User: The target is the acetolactate synthase small subunit from Permianibacter: MESVMFLTVRNNEGALERLLRVTRHRGFAVQSLQVQNSRSQDIYDVTLRLTGERATENLSRQLGKLVDVMSVNAVAEPMLLRSAV
The starting antibody Fv, with heavy (HC) and light (LC) chains each numbered sequentially: VH: EVQLVESGGDLVKPGGSLKLSCAASGFTFSNSFMSWVRQTPDKRLEWVATILTKGDVTYYPDTVKGRFTISRDNAKNTLYLQMSSLKSEDTAMYYCTRQPYKGGIWRNYFDYWGQGTSVTVSS VL: NIMMTQSPSSLAVSAGEKVTMNCKSSQSNELAEYLKYFLAWYQQKPGQSPKLLIYWGSTRASGVPDRFTGSGSGTDFTLTISSVQTEDLAVYYCHQNFFQHQITFGGGTKLEIK

Here is the predicted structure of the unmutated complex.
């Protein structure tokens, strides 16, 4: 099952490492990671493509609790099934 | 019932300042991202500011960065936009709008809009 | 930055006709199958503020009649009104929002009823 997340991440020391550590600890495999500095220079725009067998909503909530993570937008196959209802 | 009521729009001269307010009710204000979106006389919609739930993180497009300041008072359920160094191109209807919180994630759409408050910048 | 291009800029139809209007995103095709879930449509009737019409590409907001259908794939999105009513006279805007600092609306499509 594949999902994509768009995250805005504060450029604190170790922020990207913590993001990836939580992602993998929750049982998700990282298929791609794209990181760009935003125009503010203190913020990363992160696009994260994932595969895993667990609910993406739980990961997005956990990532959103990180002090470094300012916002999370996510989409996954279960979201498609809910939208069809 | 969700309500967003803007106020503070006025006629001002170029270089002037103005503070807009948006009174919110009918939802948990502190759990929402809030934004100002303006509509110019040609009917185009332009995003001008967003503030996250705690008020410590704000975003602006380059067109208003350094001139506009968004803020919120979660105890009073009120959103603000302080505008300074106003230009004629800032003439618009200013709307207060929210992004909802559902299912533990922030939503990527604006589900409620106020009625707007009119700002005219003219010499 | 994401550009949203709407077409046509205006159109006029008779009540009861089917109407289709388009919105195109400048986002890359790499994520094409996911892009629609970040798309919303808004309706603005004369003298009123914008009102959420469709979110997540195809989900109708509360109270929106089922004659309104959002669809699309890749970077091309469509709003369809299956049988236009006189109260549907409005400007329709599309919007995508991936990051909180990249909020862009399309230029709008004005729908008039003959």
């Amino acid at each position: 099952m594949e999902s994509v997340m768009f995250l805005t991440v504060r450029n604190n020391e170790g922020a990207l490492e913590r993001l990836l550590r939580v992602t993998r600890h929750r049982g998700f495999a990282v298929q791609s990671l794209q990181v760009q500095n935003s125009r503010s220079q203190d913020i990363y725009d992160v696009t994260l493509r994932l595969t895993g067998e667990r609910a993406t909503e739980n990961l997005s909530r956990q990532l959103g609790k990180l002090v470094d993570v300012m916002s999370v937008n996510a989409v996954a196959e279960p979201m498609l099934l809910r939208s069809a209802v | 019932e969700v309500q967003l009521v803007e106020s503070g729009g006025d006629l001002v001269k170029p270089g002037g300042s103005l503070k807009l307010s948006c009174a919110a009710s009918g939802f948990t204000f502190s759990n929402s991202f809030m934004s100002w979106v303006r509509q110019t006389p040609d009917k185009r919609l332009e995003w001008v500011a967003t503030i996250l739930t705690k008020g410590d993180v704000t975003y602006y497009p380059d067109t208003v960065k350094g001139r506009f300041t968004i803020s919120r008072d979660n105890a009073k359920n009120t959103l603000y936009l302080q505008m300074s160094s106003l230009k004629s191109e800032d003439t618009a209807m200013y709307y207060c709008t929210r992004q909802p919180y559902k299912g533990g994630i922030w939503r990527n759409y604006f589900d409620y809009w106020g009625q707007g408050t009119s700002v005219t910048v003219s010499s | 930055n994401i550009m949203m291009t709407q077409s046509p800029s205006s159109l006029a139809v008779s009540a009861g006709e089917k109407v289709t209007m388009n919105c195109k995103s400048s986002q890359s095709n790499e994520l094409a199958e996911y892009l629609k879930y970040f798309l919303a449509w808004y309706q603005q009737k004369p003298g009123q503020s914008p009102k959420l019409l469709i979110y997540w590409g195809s989900t109708r907001a509360s109270g929106v009649p089922d004659r309104f259908t959002g669809s699309g794939s890749g970077t091309d999105f469509t709003l369809t009104i299956s049988s236009v009513q006189t109260e549907d006279l409005a400007v329709y805007y599309c919007h995508q929002n991936f990051f909180q600092h990249q909020i862009t609306f399309g230029g709008g499509t004005k729908l008039e009823i003959k």

Reply: All structures and changes in binding here are computed predictions, unconfirmed by measurement.

User: What does HC Phe33→His/LC Leu31→Phe do?

Reply: It is expected to reduce affinity. HC His33 loses the phenylalanine's packing against target Ser71, while LC Phe31 leaves target Phe6 for Val4, Thr47 and Arg49. Either change could be responsible.

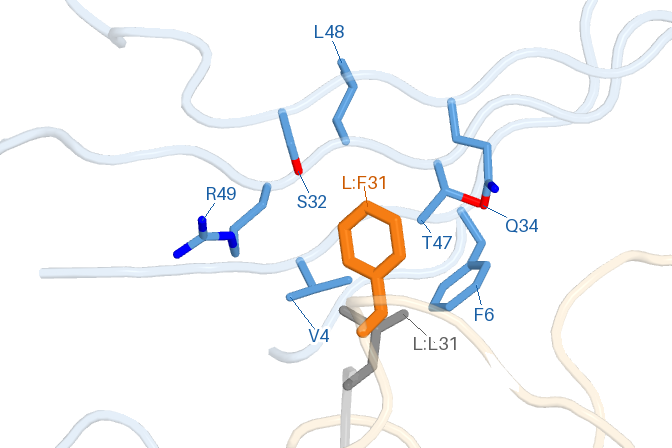
LC Leu31→Phe near target Phe6, Thr47 and Arg49, with the old side chain gray, the new orange and target residues blue. These views use one predicted model apiece and draw its polar contacts as dashes; the text goes by what most predictions agree on, which may be fewer bonds.

User: And LC Tyr34→Arg/Tyr37→Met?

Reply: This mutant is expected to be a weaker binder. In CDR-L1, Met37 keeps the contact with target Val75. Arg34 forms a salt bridge with target Glu2, but gives up tyrosine's packing on Glu2, Val4 and Val75 and approaches the like-charged Arg49, which may offset the gain.

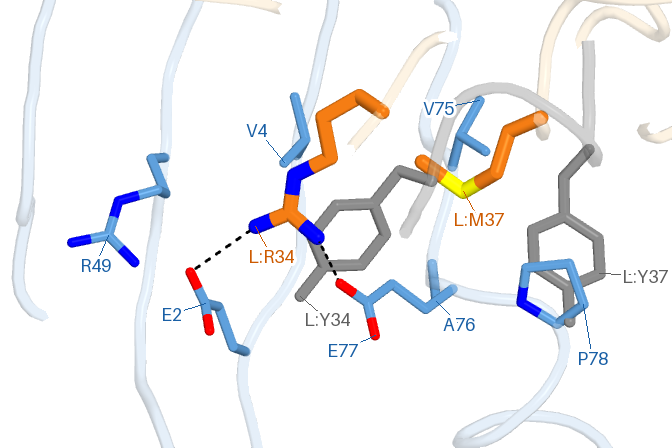
LC Tyr34→Arg/Tyr37→Met with target Glu2, Arg49 and Val75.

User: What about LC Leu31→Gly/Phe99→Gly?

Reply: It is far less likely to bind, by the model, and has no reliable predicted pose. Both original side chains rest on target Phe6, and LC Phe99 also covers target Asp45 and Val46. Glycines probably leave this patch bare and loosen the loops.

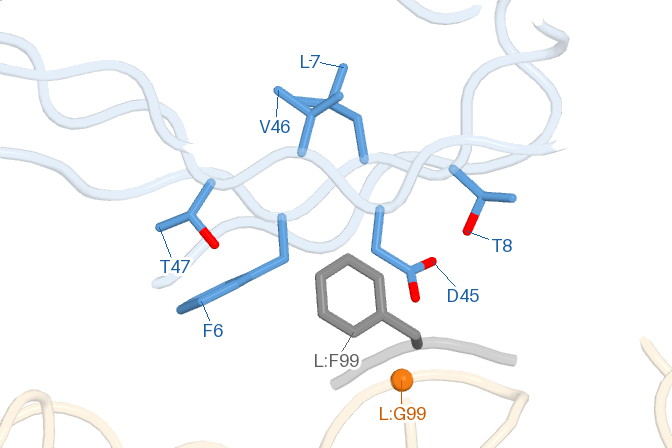
LC Phe99→Gly with target Phe6, Asp45 and Val46.

User: How does LC Tyr34→Asn/Phe98→Met fare?

Reply: Affinity is expected to fall. The mutant removes two aromatic rings, including LC Phe98's against target Phe6, but its placement is too uncertain to describe new contacts.

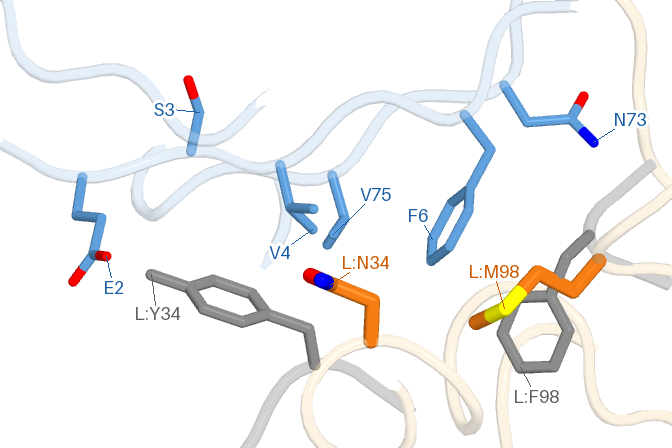
LC Tyr34→Asn/Phe98→Met laid onto the earlier pose, near target Val4, Phe6 and Asn73.

User: And LC Tyr34→Asn/Tyr37→Arg?

Reply: A weaker binder is expected. The pose moves, and LC Asn34 only grazes target Val4, Glu77 and Leu80, while LC Arg37 still lies against target Val75. The small amide seems a poor substitute for tyrosine's broad surface.

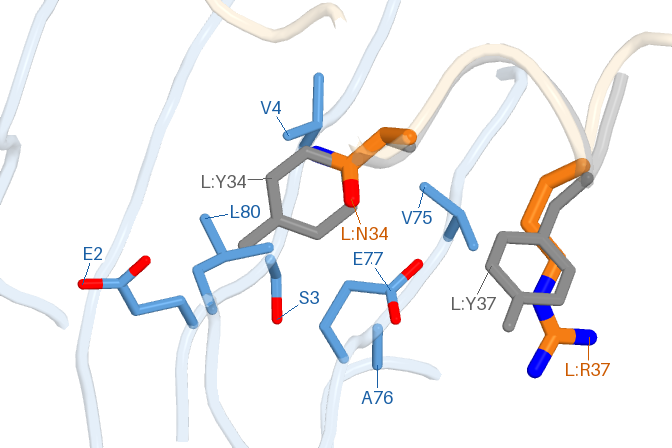
LC Tyr34→Asn/Tyr37→Arg near target Val4, Val75 and Glu77.

User: What happens with HC Phe33→His/LC Leu35→Ile?

Reply: This is expected to enhance affinity greatly, and becomes the running best. HC His33 keeps a ring against target Ser71 and adds a hydrogen bond to it. In CDR-H3, Ile105 gains packing on target Val72 and Ala74, and Trp106 on target Met70. LC position 35 makes no stable contact either way. Histidine suits a serine neighbor, but it also appears in the first mutant, so its benefit may depend on context.

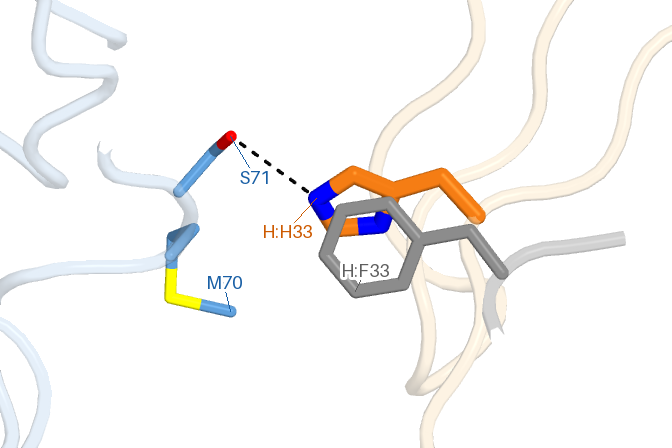
HC Phe33→His beside target Met70 and Ser71.

User: On that background, what about LC Tyr37→Leu/Gln100→Phe?

Reply: The mutant is less likely to bind, by the model. LC Leu37 holds target Val75 but no longer reaches Met79 or Leu81. LC Phe100 packs against target Ser71 and Asn73, sacrificing glutamine's hydrogen bond to Ser71, and HC His33 loses its packing there.

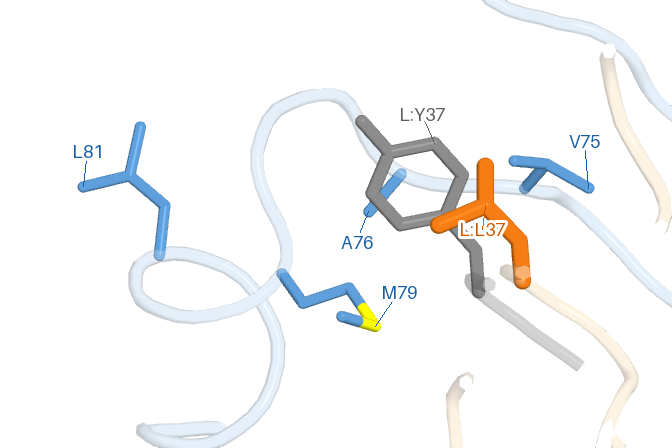
LC Tyr37→Leu with target Val75, Met79 and Leu81.

User: And HC Gly55→Glu/Arg107→Leu?

Reply: It is expected to reduce affinity. HC Arg107 only brushes target Asn73 and Ala76, and neither new residue makes a lasting contact. The effect may be indirect: the antibody shifts, and HC His33 loses its hold on target Ser71.

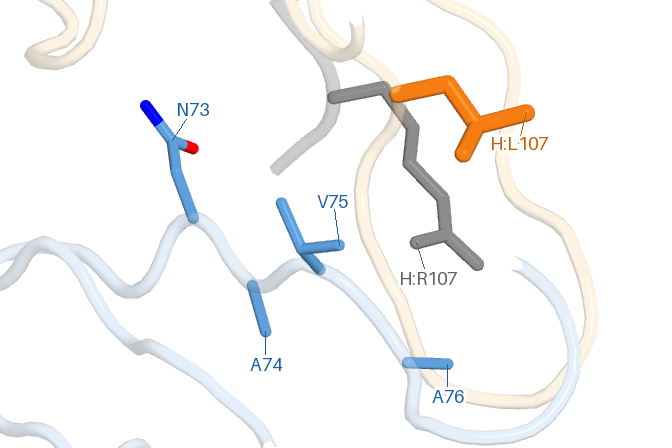
HC Arg107→Leu near target Asn73 and Ala76.

User: What does HC Leu52→Val/Ile105→Leu do?

Reply: It is expected to make a much weaker binder. HC Val52, like the leucine, hardly meets target Met70. HC Leu105 leaves target Val72 and Ala74 for Ser60, and the HC His33 contacts disappear. Even conservative swaps appear able to unsettle this region.

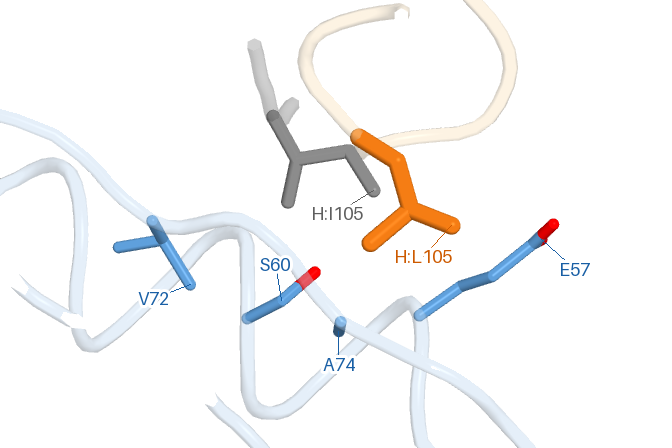
HC Ile105→Leu among target Ser60, Val72 and Ala74.

User: How about HC Lys54→Ile/Asp56→Trp?

Reply: A large drop in affinity is expected. Replacing Asp56 in CDR-H2 removes a salt bridge to target Arg10, and neither hydrophobic newcomer finds a steady partner. CDR-H3 also loses packing on target Met70, Val72 and Ala74.

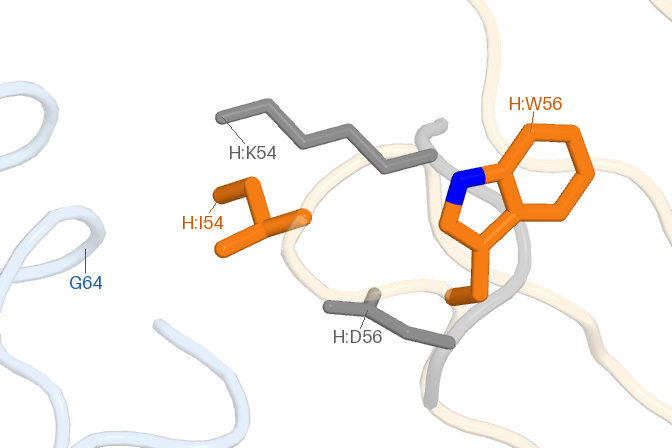
HC Lys54→Ile/Asp56→Trp near target Gly64, with the old binder laid onto the new pose.

User: And LC Leu31→Ile/His101→Arg?

Reply: It is much less likely to bind, by the model. LC Arg101 forms a salt bridge with target Asp45, replacing histidine's hydrogen bond and packing. However, LC Ile31 loses target Phe6, the pose changes, and HC His33 releases target Ser71. The charge pair apparently cannot compensate.

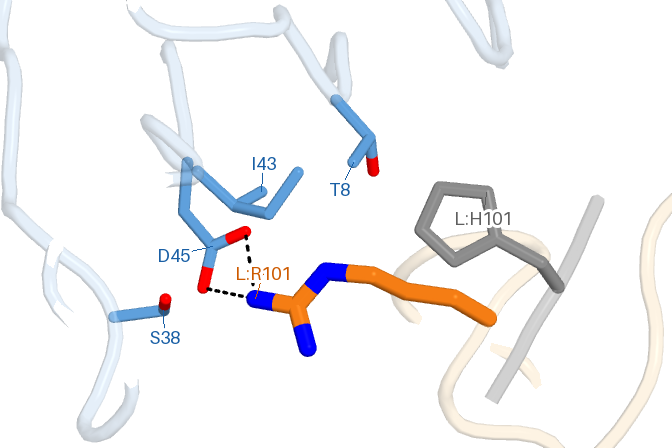
LC His101→Arg near target Asp45, with the old binder laid onto the new pose.

User: What about HC Gly55→Glu/Ile105→Ser?

Reply: This mutant is expected to be a stronger binder, and both mutations enter the running best. HC Ser105 trades packing on target Val72 and Ala74 for hydrogen bonds to their backbone, and the HC Gly104 backbone bonds to target Ser60. A small hydroxyl plausibly suits this strand's exposed backbone. HC Glu55 has no steady contact, so its share is unclear.

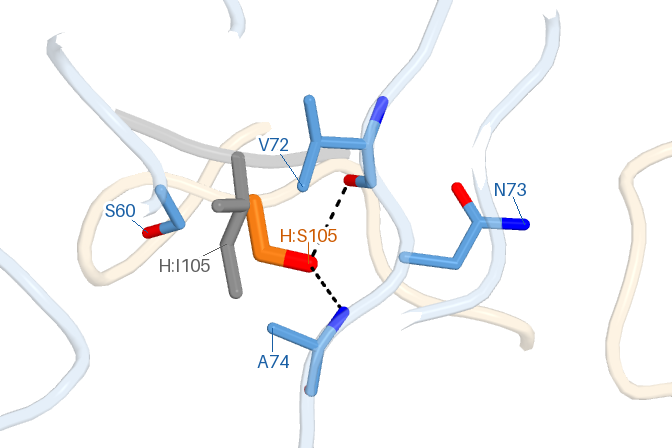
HC Ile105→Ser beside target Val72 and Ala74.

User: From there, what does HC Gly104→Tyr/Ser105→Leu do?

Reply: It is expected to reduce affinity. HC Tyr104 packs against target Arg61, Gly64 and Lys65, and HC Leu105 against target Val72, but both positions lose their hydrogen bonds. Bulk seems a poor exchange for that polar fit.

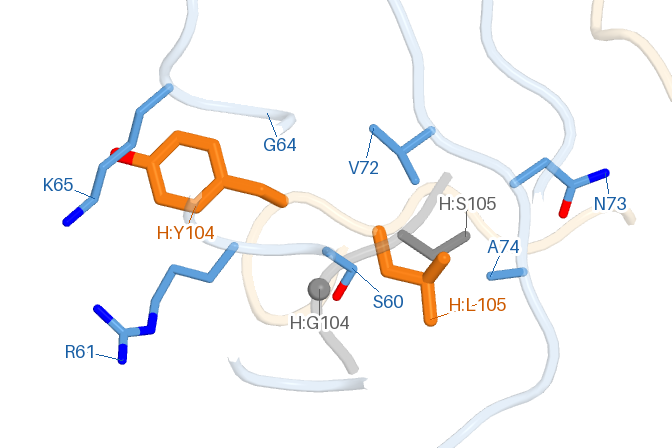
HC Gly104→Tyr/Ser105→Leu near target Ser60, Arg61 and Val72.

User: And HC Thr53→Asp/LC Leu31→Glu?

Reply: Weaker binding is expected. HC position 53 stays marginal to target Met70. LC Glu31 leaves target Phe6 and merely skims Thr47, consistent with a carboxylate being ill suited to an aromatic patch. HC His33 also loses target Ser71.

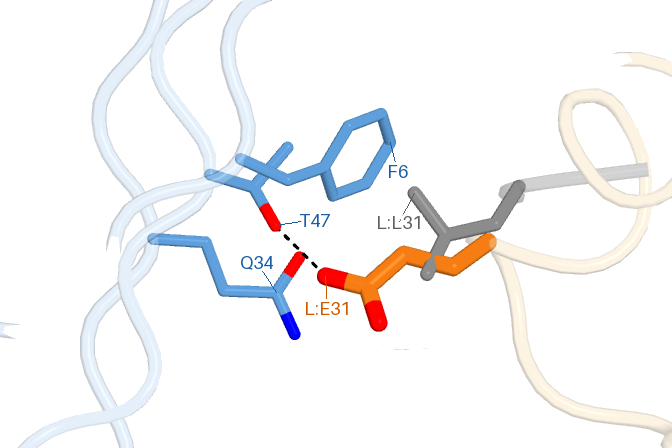
LC Leu31→Glu near target Phe6 and Thr47, with the old binder laid onto the new pose.

User: How does HC Gln99→Tyr/LC Glu30→Tyr fare?

Reply: It is more likely to bind, by the model, and becomes the running best. LC Glu30 only grazes target Arg49, whereas the tyrosine packs against target Gln34 and Gln36, whose amides can lie along a ring. HC Trp47 and Tyr59 gain target Arg39, though LC Phe98 loses target Phe6 and Asn73. HC position 99 has no stable contact before or after, but could contribute indirectly.

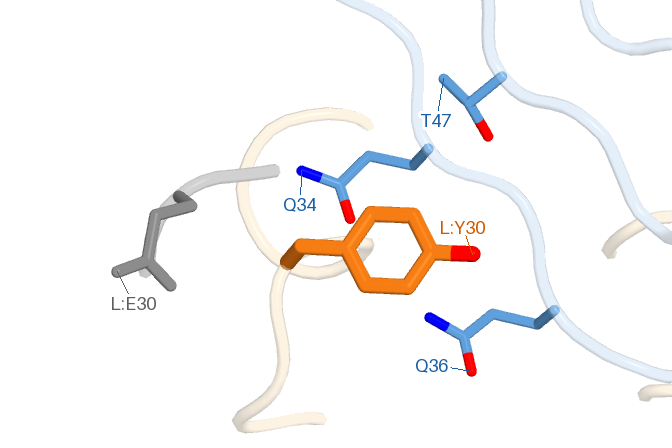
LC Glu30→Tyr with target Gln34 and Gln36, with the old binder laid onto the new pose.

User: What about LC Gln100→Phe/Gln102→Leu?

Reply: It is expected to reduce affinity. In CDR-L3, Phe100 turns a light touch on target Ser71 into packing, but Leu102 cannot keep glutamine's hydrogen bond to target Asp45. HC Trp106 also loses its backbone bond to target Asn73.

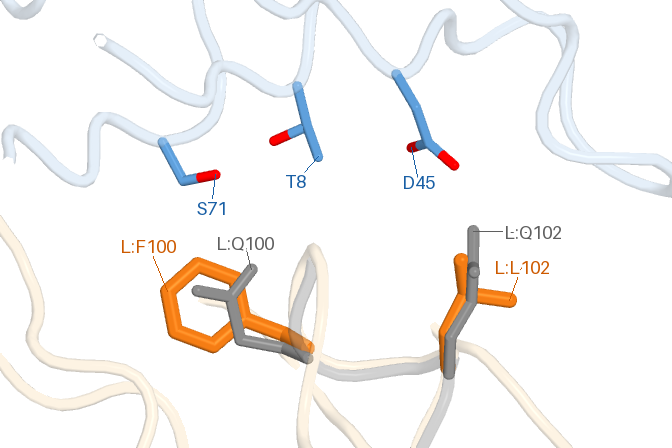
LC Gln100→Phe/Gln102→Leu near target Asp45 and Ser71.

User: Which design is best overall?

Reply: The one carrying HC Phe33→His/Gly55→Glu/Gln99→Tyr/Ile105→Ser and LC Glu30→Tyr/Leu35→Ile. It has a confidently modelled interface and is expected to be a much stronger binder than the start.
Its sequence: VH: EVQLVESGGDLVKPGGSLKLSCAASGFTFSNSHMSWVRQTPDKRLEWVATILTKEDVTYYPDTVKGRFTISRDNAKNTLYLQMSSLKSEDTAMYYCTRYPYKGGSWRNYFDYWGQGTSVTVSS VL: NIMMTQSPSSLAVSAGEKVTMNCKSSQSNYLAEYIKYFLAWYQQKPGQSPKLLIYWGSTRASGVPDRFTGSGSGTDFTLTISSVQTEDLAVYYCHQNFFQHQITFGGGTKLEIK

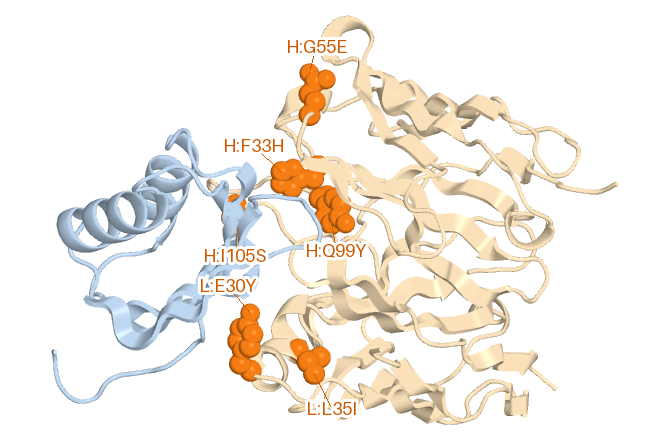
The final complex, target pale blue and binder pale orange, with side chains that differ from the start as orange spheres.

User: What does this target want from a binder?

Reply: The predictions favor aromatic cover over target Val4, Phe6 and Val75, supplied by LC Tyr34, Tyr37, Phe38 and Phe99, with LC Tyr30 against target Gln34 and Gln36. Along target Ser71 to Ala74, they favor hydrogen bonding from HC His33, a small HC Ser105, the HC Trp106 backbone and HC Asn108. Target Met70 takes packing from CDR-H2. Charged target residues pair with polar partners: Arg10 with HC Asp56, Arg49 with LC Glu33, and Asp45 with LC His101 and Gln102.

Because mutations come in pairs, individual effects remain inferences. Still, the predictions argue against replacing LC Leu31, stripping the light chain's rings, putting leucine at HC 105 or phenylalanine at LC 100, and trading established hydrogen bonds or salt bridges for hydrophobic bulk.